The target is a MarR family winged helix-turn-helix transcriptional regulator from Bacteroidota.

Target sequence: MNSPFNLQQQNNKIEYKIVVALERISESFKVLLRDESKKYSLSPIQIQILIFLNYHLENKCKISHLAQEFNMTKATISESVKLLFLRGLVHKSVELNDLRSYNLKLTIEGESICKKLENFTYPIENSIGKFSKNIKEEVLLALL

Starting minibinder sequence: SKLEIIIALLAELFLILAVAQAGDDGEEIIDEALDVAKEELKSHMSDEDLKEFLSELREIGDEIIEEKRRRRRQ

Predicted structure:
């Protein structure tokens, strides 16, 4: 039985086509991410945190920023980050003007895992890169 | 493969969003998206499966263009 979001069954409604396309790609990313996380004995969210930190190396990144980025509670994010600390993949960086909080940074070992994850991230980025600038800009505008 | 599936779904998503946002250039956008999908997937699918997939993408794009024309006439 086809999903209720099957475009063939939902007629020509543009809005339904968008919802179905988003759901299908989201589910496929979840499956792919789960497979990658098993390779490193990490959870899917922990892999996503490493990737996020790798793309935001120059930014200050706190637990609260991750909670907002991933739409999770600070407690849930803090628990997810605990293993990353214990495995030496992430470390704390304290600011001189706020010693009660810390920023999250990748360690050398965390960066090494992110380089291996390029086997997963770069093919996706390269495929997106094959689209013309006009198409990519239209898609970005639609997603903002 | 799972990567092949992601690439196919990205092509579909990009086509839908770009054609939905298009002005008078919707057909050109469909043609471009199909060309990209063909090049990205030709080494991952049989010729028969690729032809079927590209046909499905074109149908989706054409349906979006027709629906946009219908809304403008209302």
């Amino acid at each position: 039985m086809n999903s209720p979001f099957n475009l063939q069954q939902q007629n020509n409604k543009i809005e339904y086509k968008i919802v179905v396309a988003l759901e299908r790609i989201s589910e496929s990313f979840k499956v792919l991410l789960r497979d990658e996380s098993k390779k490193y004995s990490l959870s899917p969210i922990q892999i996503q945190i490493l990737i996020f930190l790798n793309y935001h190396l120059e930014n200050k990144c706190k637990i609260s920023h991750l909670a907002q980025e991933f739409n999770m509670t600070k407690a849930t994010i803090s628990e997810s980050v605990k293993l990353l600390f214990l495995r030496g993949l992430v470390h704390k960086s304290v600011e001189l003007n706020d010693l009660r909080s810390y920023n999250l940074k990748l360690t050398i070992e965390g960066e090494s895992i992110c380089k291996k994850l390029e086997n997963f991230t770069y093919p996706i980025e390269n495929s997106i890169g094959k689209f013309s600038k006009n198409i990519k800009e239209e898609v970005l505008l639609a997603l903002l | 493969s799972k990567l092949e599936i992601i690439i196919a779904l990205l092509a579909e998503l990009f086509l839908i969003l770009a054609v939905a946002q298009a002005g008078d250039d919707g057909e050109e956008i469909i043609d471009e998206a199909l060309d990209v999908a063909k090049e990205e997937l030709k080494s991952h699918m049989s010729d028969e499966d690729l032809k079927e997939f590209l046909s499905e993408l074109r149908e989706i794009g054409d349906e979006i263009i027709e629906e946009k024309r219908r809304r403008r006439r209302q």

All structures and outcomes here are computational predictions, untested by experiment.

## Step 1: Glu32Met + Arg71Leu

Binder Glu32, on helix 2, hydrogen-bonds to target Ser132 and touches Ile135, while binder Arg71, on helix 3, forms a salt bridge with target Glu15. Following these replacements, the target is predicted to be bound far worse, and the start remains the working design. The binder cannot be placed reliably. Neither nonpolar side chain can make the original polar bonds, which may explain the loss.

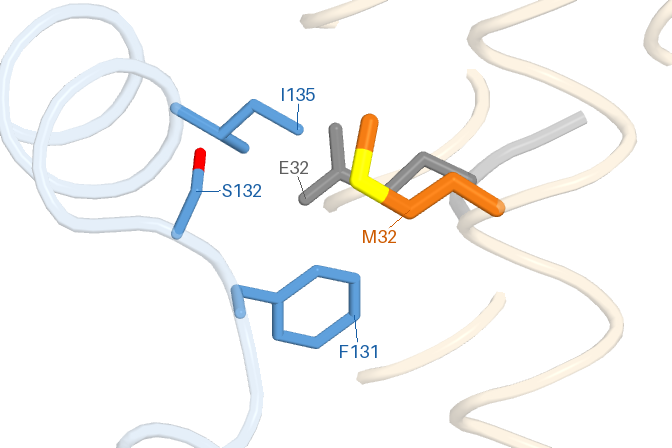
Glu32Met beside target Phe131, Ser132 and Ile135, with the old side chain gray, the new one orange and target residues blue. Throughout, dashed lines are the polar contacts of just the one model drawn; only those that persist from model to model count as bonds in the text.

## Step 2: Leu17Gly + Glu40Ile

Binder Leu17, on helix 1, sits against target Ile18, Val139, Ala142 and Leu143. Binder Glu40, on helix 2, hydrogen-bonds to target Ser127 and touches Lys130. The pair severely hurts predicted binding and is dropped. No dependable complex emerges. Glycine probably empties a hydrophobic patch and loosens the helix, while isoleucine forfeits a hydrogen bond.

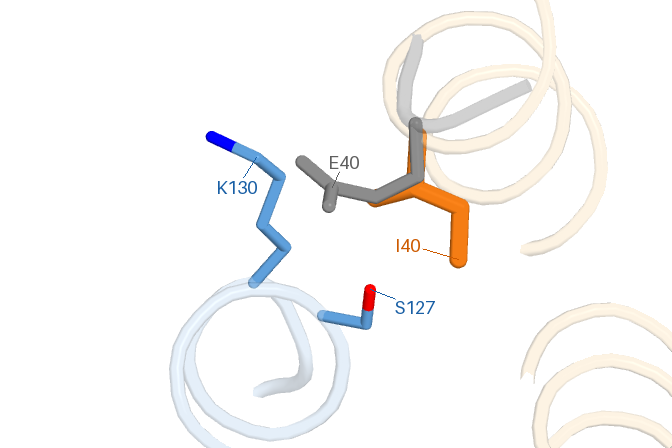
Glu40Ile beside target Ser127 and Lys130.

## Step 3: Glu12Met + Glu59Asn

Binder Glu12, on helix 1, forms a salt bridge with target Arg24, whereas binder Glu59, on helix 3, has no stable contact. The prediction is greatly reduced binding, so neither replacement stays. The binding mode becomes uncertain. Losing the charge pair is a plausible cause, though it is not isolated.

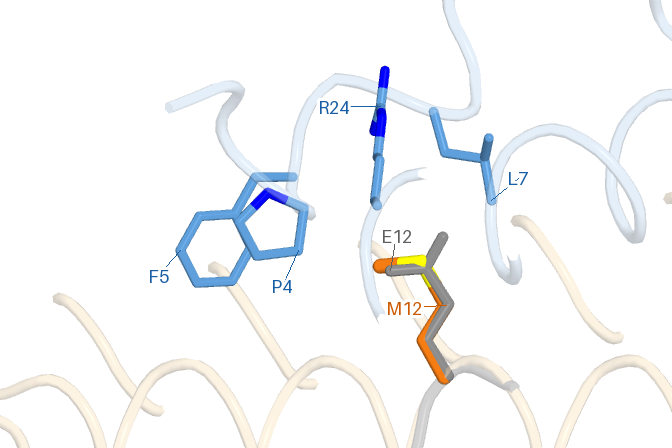
Glu12Met beside target Pro4, Phe5, Leu7 and Arg24.

## Step 4: Leu9Met + Arg71Tyr

Binder Leu9, on helix 1, rests on target Arg24 and Ile25, and binder Arg71 pairs with target Glu15. This step is a loss for predicted binding and is discarded. The new contacts are unresolved. Tyrosine's missing charge or methionine's greater flexibility could contribute.

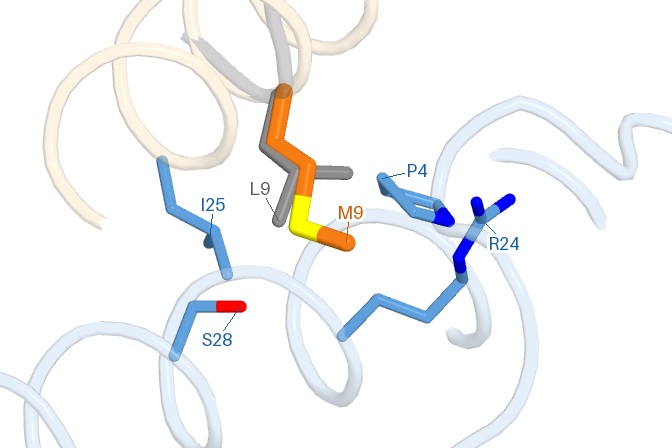
Leu9Met beside target Pro4, Arg24, Ile25 and Ser28.

## Step 5: Leu13Trp + Glu59Thr

Binder Leu13, midway along helix 1, touches target Ala21 and Leu22, while binder Glu59 lacks a steady partner. With these replacements, the target is expected to be bound far worse than by the working design, which stands. No reliable placement results. Tryptophan may be too bulky to lie against the target helix.

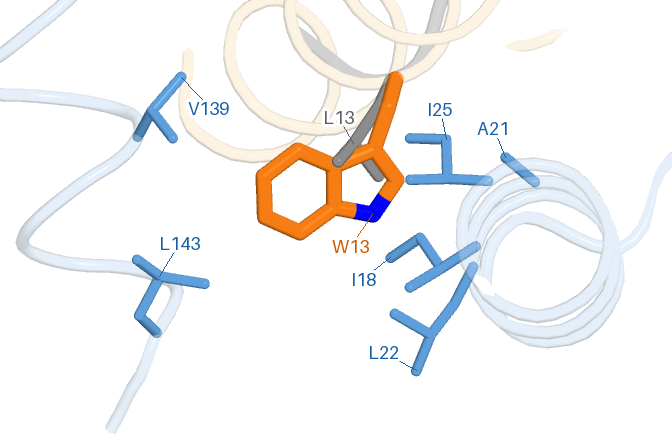
Leu13Trp among target Ile18, Ala21, Leu22, Ile25, Val139 and Leu143.

## Step 6: Ala18Leu + Glu40Asn

Binder Ala18, on helix 1, touches target Ile135, and binder Glu40 engages target Ser127 and Lys130. The pair leaves predicted binding about the same and is not adopted. Leu18 additionally reaches target Val139, and Asn40 hydrogen-bonds to target Lys130 and the Ser127 backbone. However, binder Leu10 loses target Ile25, and binder Leu17 loses target Val139 and Ala142, so gains and losses may cancel.

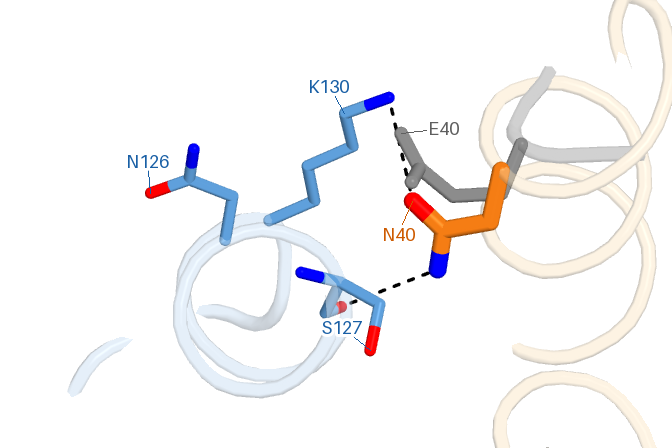
Glu40Asn beside target Asn126, Ser127 and Lys130.

## Step 7: Gln21Tyr + Ile60Trp

Binder Gln21, late in helix 1, grazes target Glu138 and Ala142. Binder Ile60, on helix 3, lies against target Lys17. The computed result is sharply reduced binding, and both replacements are dropped. The complex is too uncertain to interpret, although either aromatic side chain might crowd the interface.

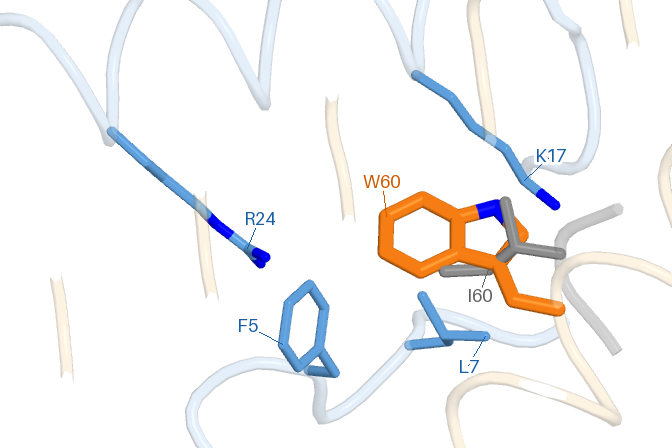
Ile60Trp beside target Phe5, Leu7, Lys17 and Arg24.

## Step 8: Leu10Arg

Binder Leu10, on helix 1, contacts target Ile25 and Ile128. This single replacement is a large loss for predicted binding and is rejected. The binder has no well-defined position, probably because a long, charged side chain is costly to bury between hydrophobic residues.

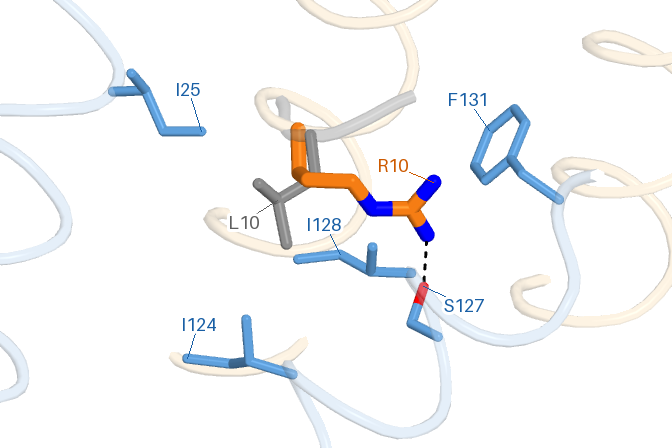
Leu10Arg among target Ile25, Ile124, Ser127, Ile128 and Phe131.

## Step 9: Glu67Asp

Binder Glu67, on helix 3, leans on target Ile14. Following this replacement, modelled binding is far worse, and glutamate is retained. No trustworthy contacts are available to explain it. Aspartate keeps the charge, so its shorter reach or weaker helix preference may be responsible.

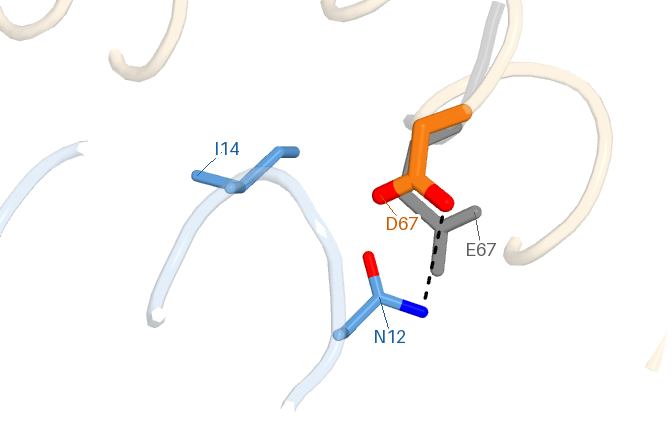
Glu67Asp beside target Asn12 and Ile14.

## Step 10: Leu3Met + Leu10Ile

Binder Leu3, early in helix 1, touches target Pro123 and Ile124, and binder Leu10 contacts target Ile25 and Ile128. The pair greatly helps predicted binding and enters the working design. Met3 keeps its partners and adds target Leu32 and Phe120. Ile10 retains only target Ile128, and binder Glu40 loses its hydrogen bond to target Ser127. Methionine's reach plausibly fills a hydrophobic patch better, but the two effects cannot be separated.

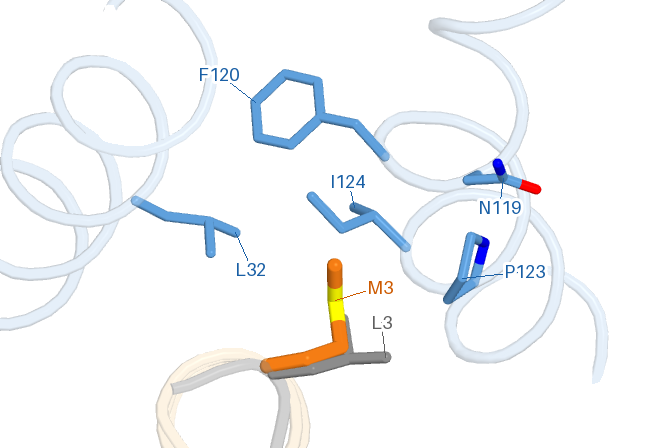
Leu3Met among target Leu32, Phe120, Pro123 and Ile124.

## Step 11: Gln21Arg + Glu40Asn

Binder Gln21 now hydrogen-bonds to the backbone of target Glu138, and binder Glu40 rests against target Ser127 and Lys130. The prediction is enhanced binding, and both replacements carry forward. Arg21 keeps the backbone bond and adds a salt bridge with target Glu138. Asn40 hydrogen-bonds to target Lys130 and the Ser127 backbone. The added polar bonds probably help. Asn40 also appears in the neutral step 6, but the different partner and background prevent crediting arginine alone.

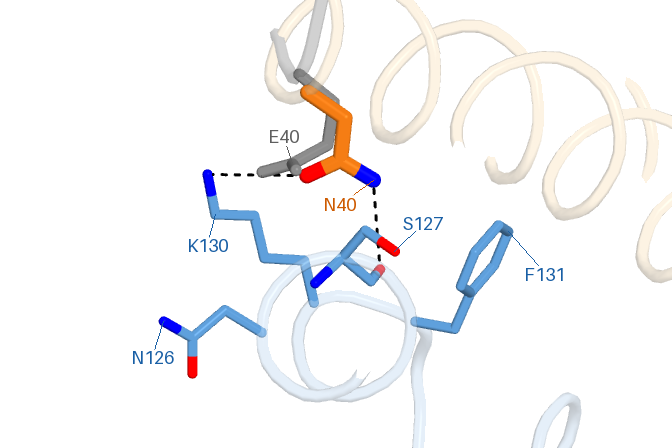
Glu40Asn beside target Asn126, Ser127, Lys130 and Phe131.

## Step 12: Glu32Phe + Ile60Thr

Binder Glu32 hydrogen-bonds to the backbone and side chain of target Ser132, and binder Ile60 touches target Lys17. The combination is a loss for predicted binding and is set aside. Phe32 lies against target Phe131, Ser132 and Ile135 without hydrogen bonds, while Thr60 still touches target Lys17. As in step 1, the missing bonds may matter, though threonine could also weaken helix 3.

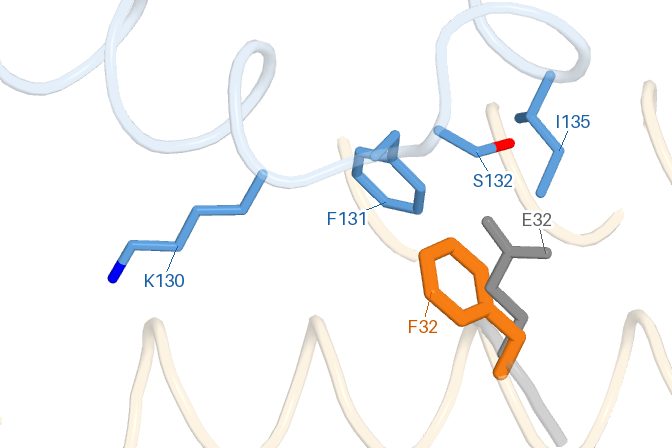
Glu32Phe beside target Lys130, Phe131, Ser132 and Ile135.

## Step 13: Leu17Phe + Arg71Lys

Binder Leu17 contacts target Ile18, Val139, Ala142 and Leu143, and binder Arg71 pairs with target Glu15. After these replacements, the target is predicted to be bound far worse, so neither is kept. Both new residues preserve those contacts, but binder Ile16 and Ile60 lose target Lys17. The larger ring may displace its neighbours, although the contacts hardly explain so large a drop.

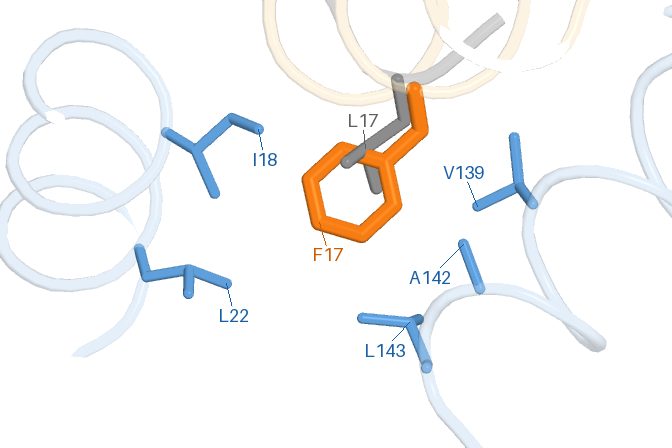
Leu17Phe among target Ile18, Leu22, Val139, Ala142 and Leu143.

## Step 14: Ile5Ala + Ile16Phe

On helix 1, binder Ile5 brushes target Ser28, and binder Ile16 meets target Lys17 and Ile18. The pair badly hurts predicted binding and is discarded. Ala5 has no stable contact, and Phe16 adds target Ala21. Binder Ile60 and Ile64 lose target Lys17, and binder Lys68 loses target Ile14, suggesting that added bulk pushes helix 3 away.

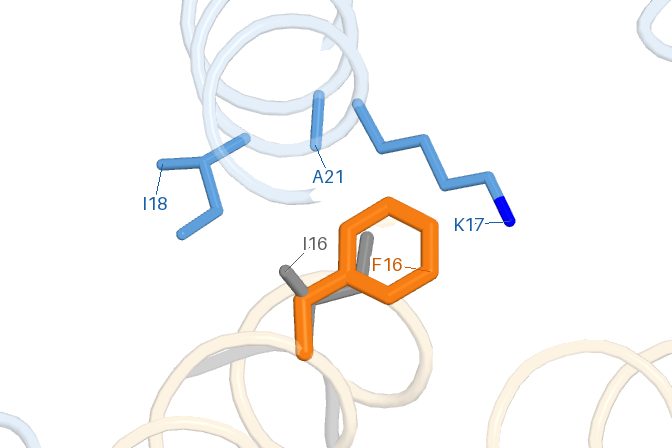
Ile16Phe beside target Lys17, Ile18 and Ala21.

## Step 15: Ile6Leu

Binder Ile6, on helix 1, contacts target Ser28 and Phe29. The computed result is enhanced binding, and Leu6 joins the working design. It keeps target Ser28 and exchanges Phe29 for Leu32 and Ile124, while binder Lys2 also gains target Leu32. Because size is unchanged, leucine's branching probably fits better between the two target helices.

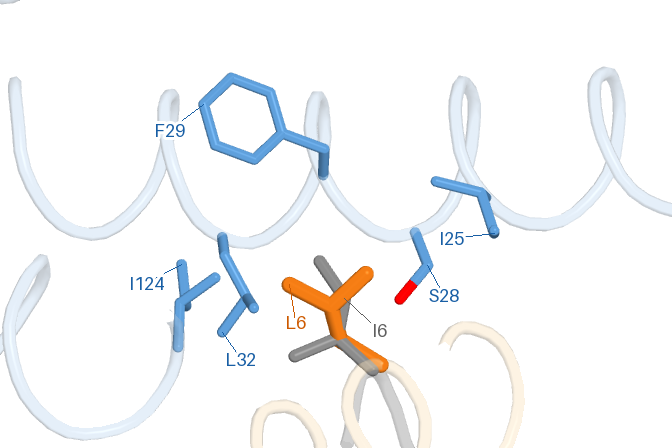
Ile6Leu among target Ile25, Ser28, Phe29, Leu32 and Ile124.

## Step 16: Glu39Lys + Ile60Val

Binder Glu39, on helix 2, touches target Lys130, and binder Ile60 touches target Lys17. This step is essentially neutral for predicted binding and is not adopted. Lys39 only skims target Lys130, perhaps because like charges repel. Val60 keeps target Lys17 and adds Leu7, and binder Ile5 and Glu56 gain target Phe5 and Leu7, respectively. These changes may balance out.

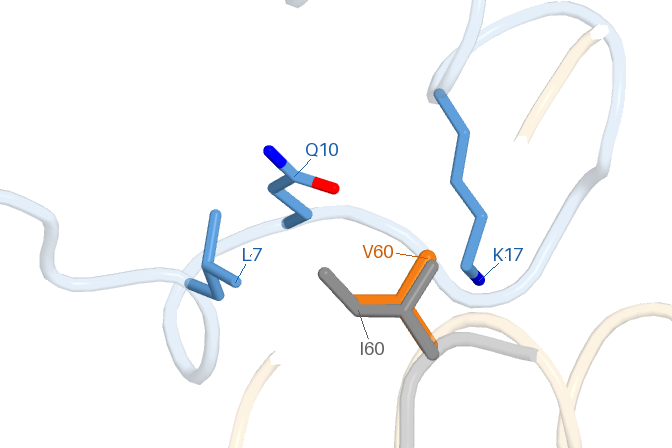
Ile60Val beside target Leu7, Gln10 and Lys17.

## Step 17: Val36Gln + Glu67Phe

Binder Val36, on helix 2, sits against target Lys130 and Phe131, and binder Glu67 touches target Ile14. Following these replacements, the target is expected to be bound far worse, and the working design stands. Gln36 trades target Lys130 for Ser132, bonding to its backbone, while Phe67 keeps target Ile14. Binder Asn40 loses its hydrogen bond to target Lys130, and binder Ile16 and Ile29 lose target Lys17 and Ile135, respectively. These disruptions may outweigh the new bond.

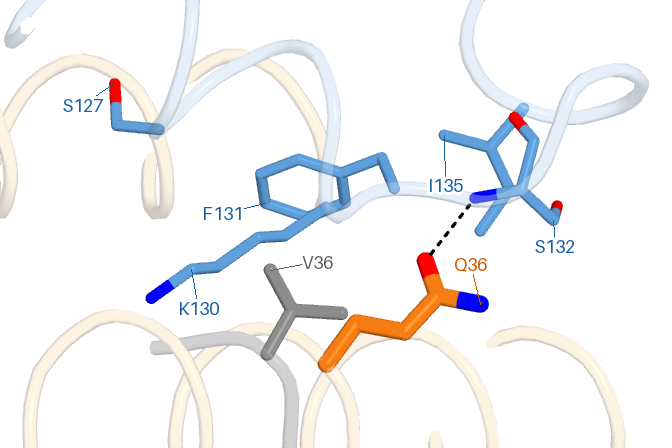
Val36Gln among target Ser127, Lys130, Phe131, Ser132 and Ile135.

## Final design and target preferences

The best design carries Leu3Met + Ile6Leu + Leu10Ile + Gln21Arg + Glu40Asn. It is predicted to bind far better than the start, with a confidently modelled interface.

Final sequence: SKMEILIALIAELFLILAVARAGDDGEEIIDEALDVAKENLKSHMSDEDLKEFLSELREIGDEIIEEKRRRRRQ

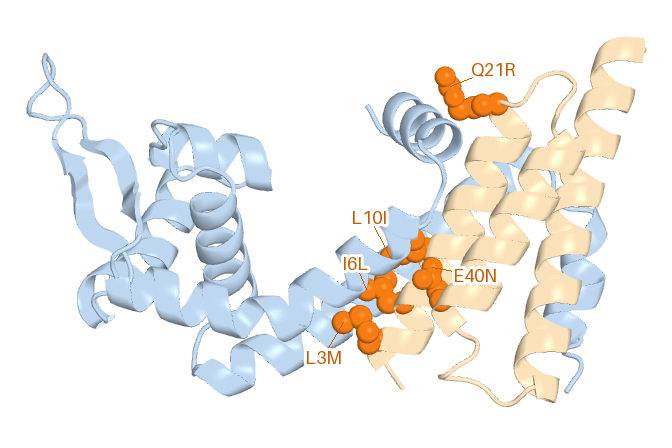
The final complex, with the target pale blue, the binder pale orange and side chains that differ from the start as orange spheres.

The predictions favor a hydrophobic face on binder helix 1, made of Met3, Leu6, Leu9, Ile10, Leu13, Phe14, Ile16 and Leu17. Shape appears to matter more than added bulk, although Leu6 is the only individually isolated gain.

Around this face, they favor complementary charges, with binder Lys2, Glu12, Arg21, Glu63 and Arg71 meeting target Asp35, Arg24, Glu138, Lys17 and Glu15, respectively. On binder helix 2, they favor compact Val36 flanked by hydrogen-bonding Glu32 and Asn40. On binder helix 3, Ile60, Ile64 and Glu67 cover target Ile14 and Lys17.

The predictions disfavor arginine at binder position 10 and aspartate at 67. Less certainly, because the evidence comes from paired replacements, they also disfavor aromatic residues at 13, 16 and 17, glycine at 17, and removing the charged groups at 12, 32 and 71.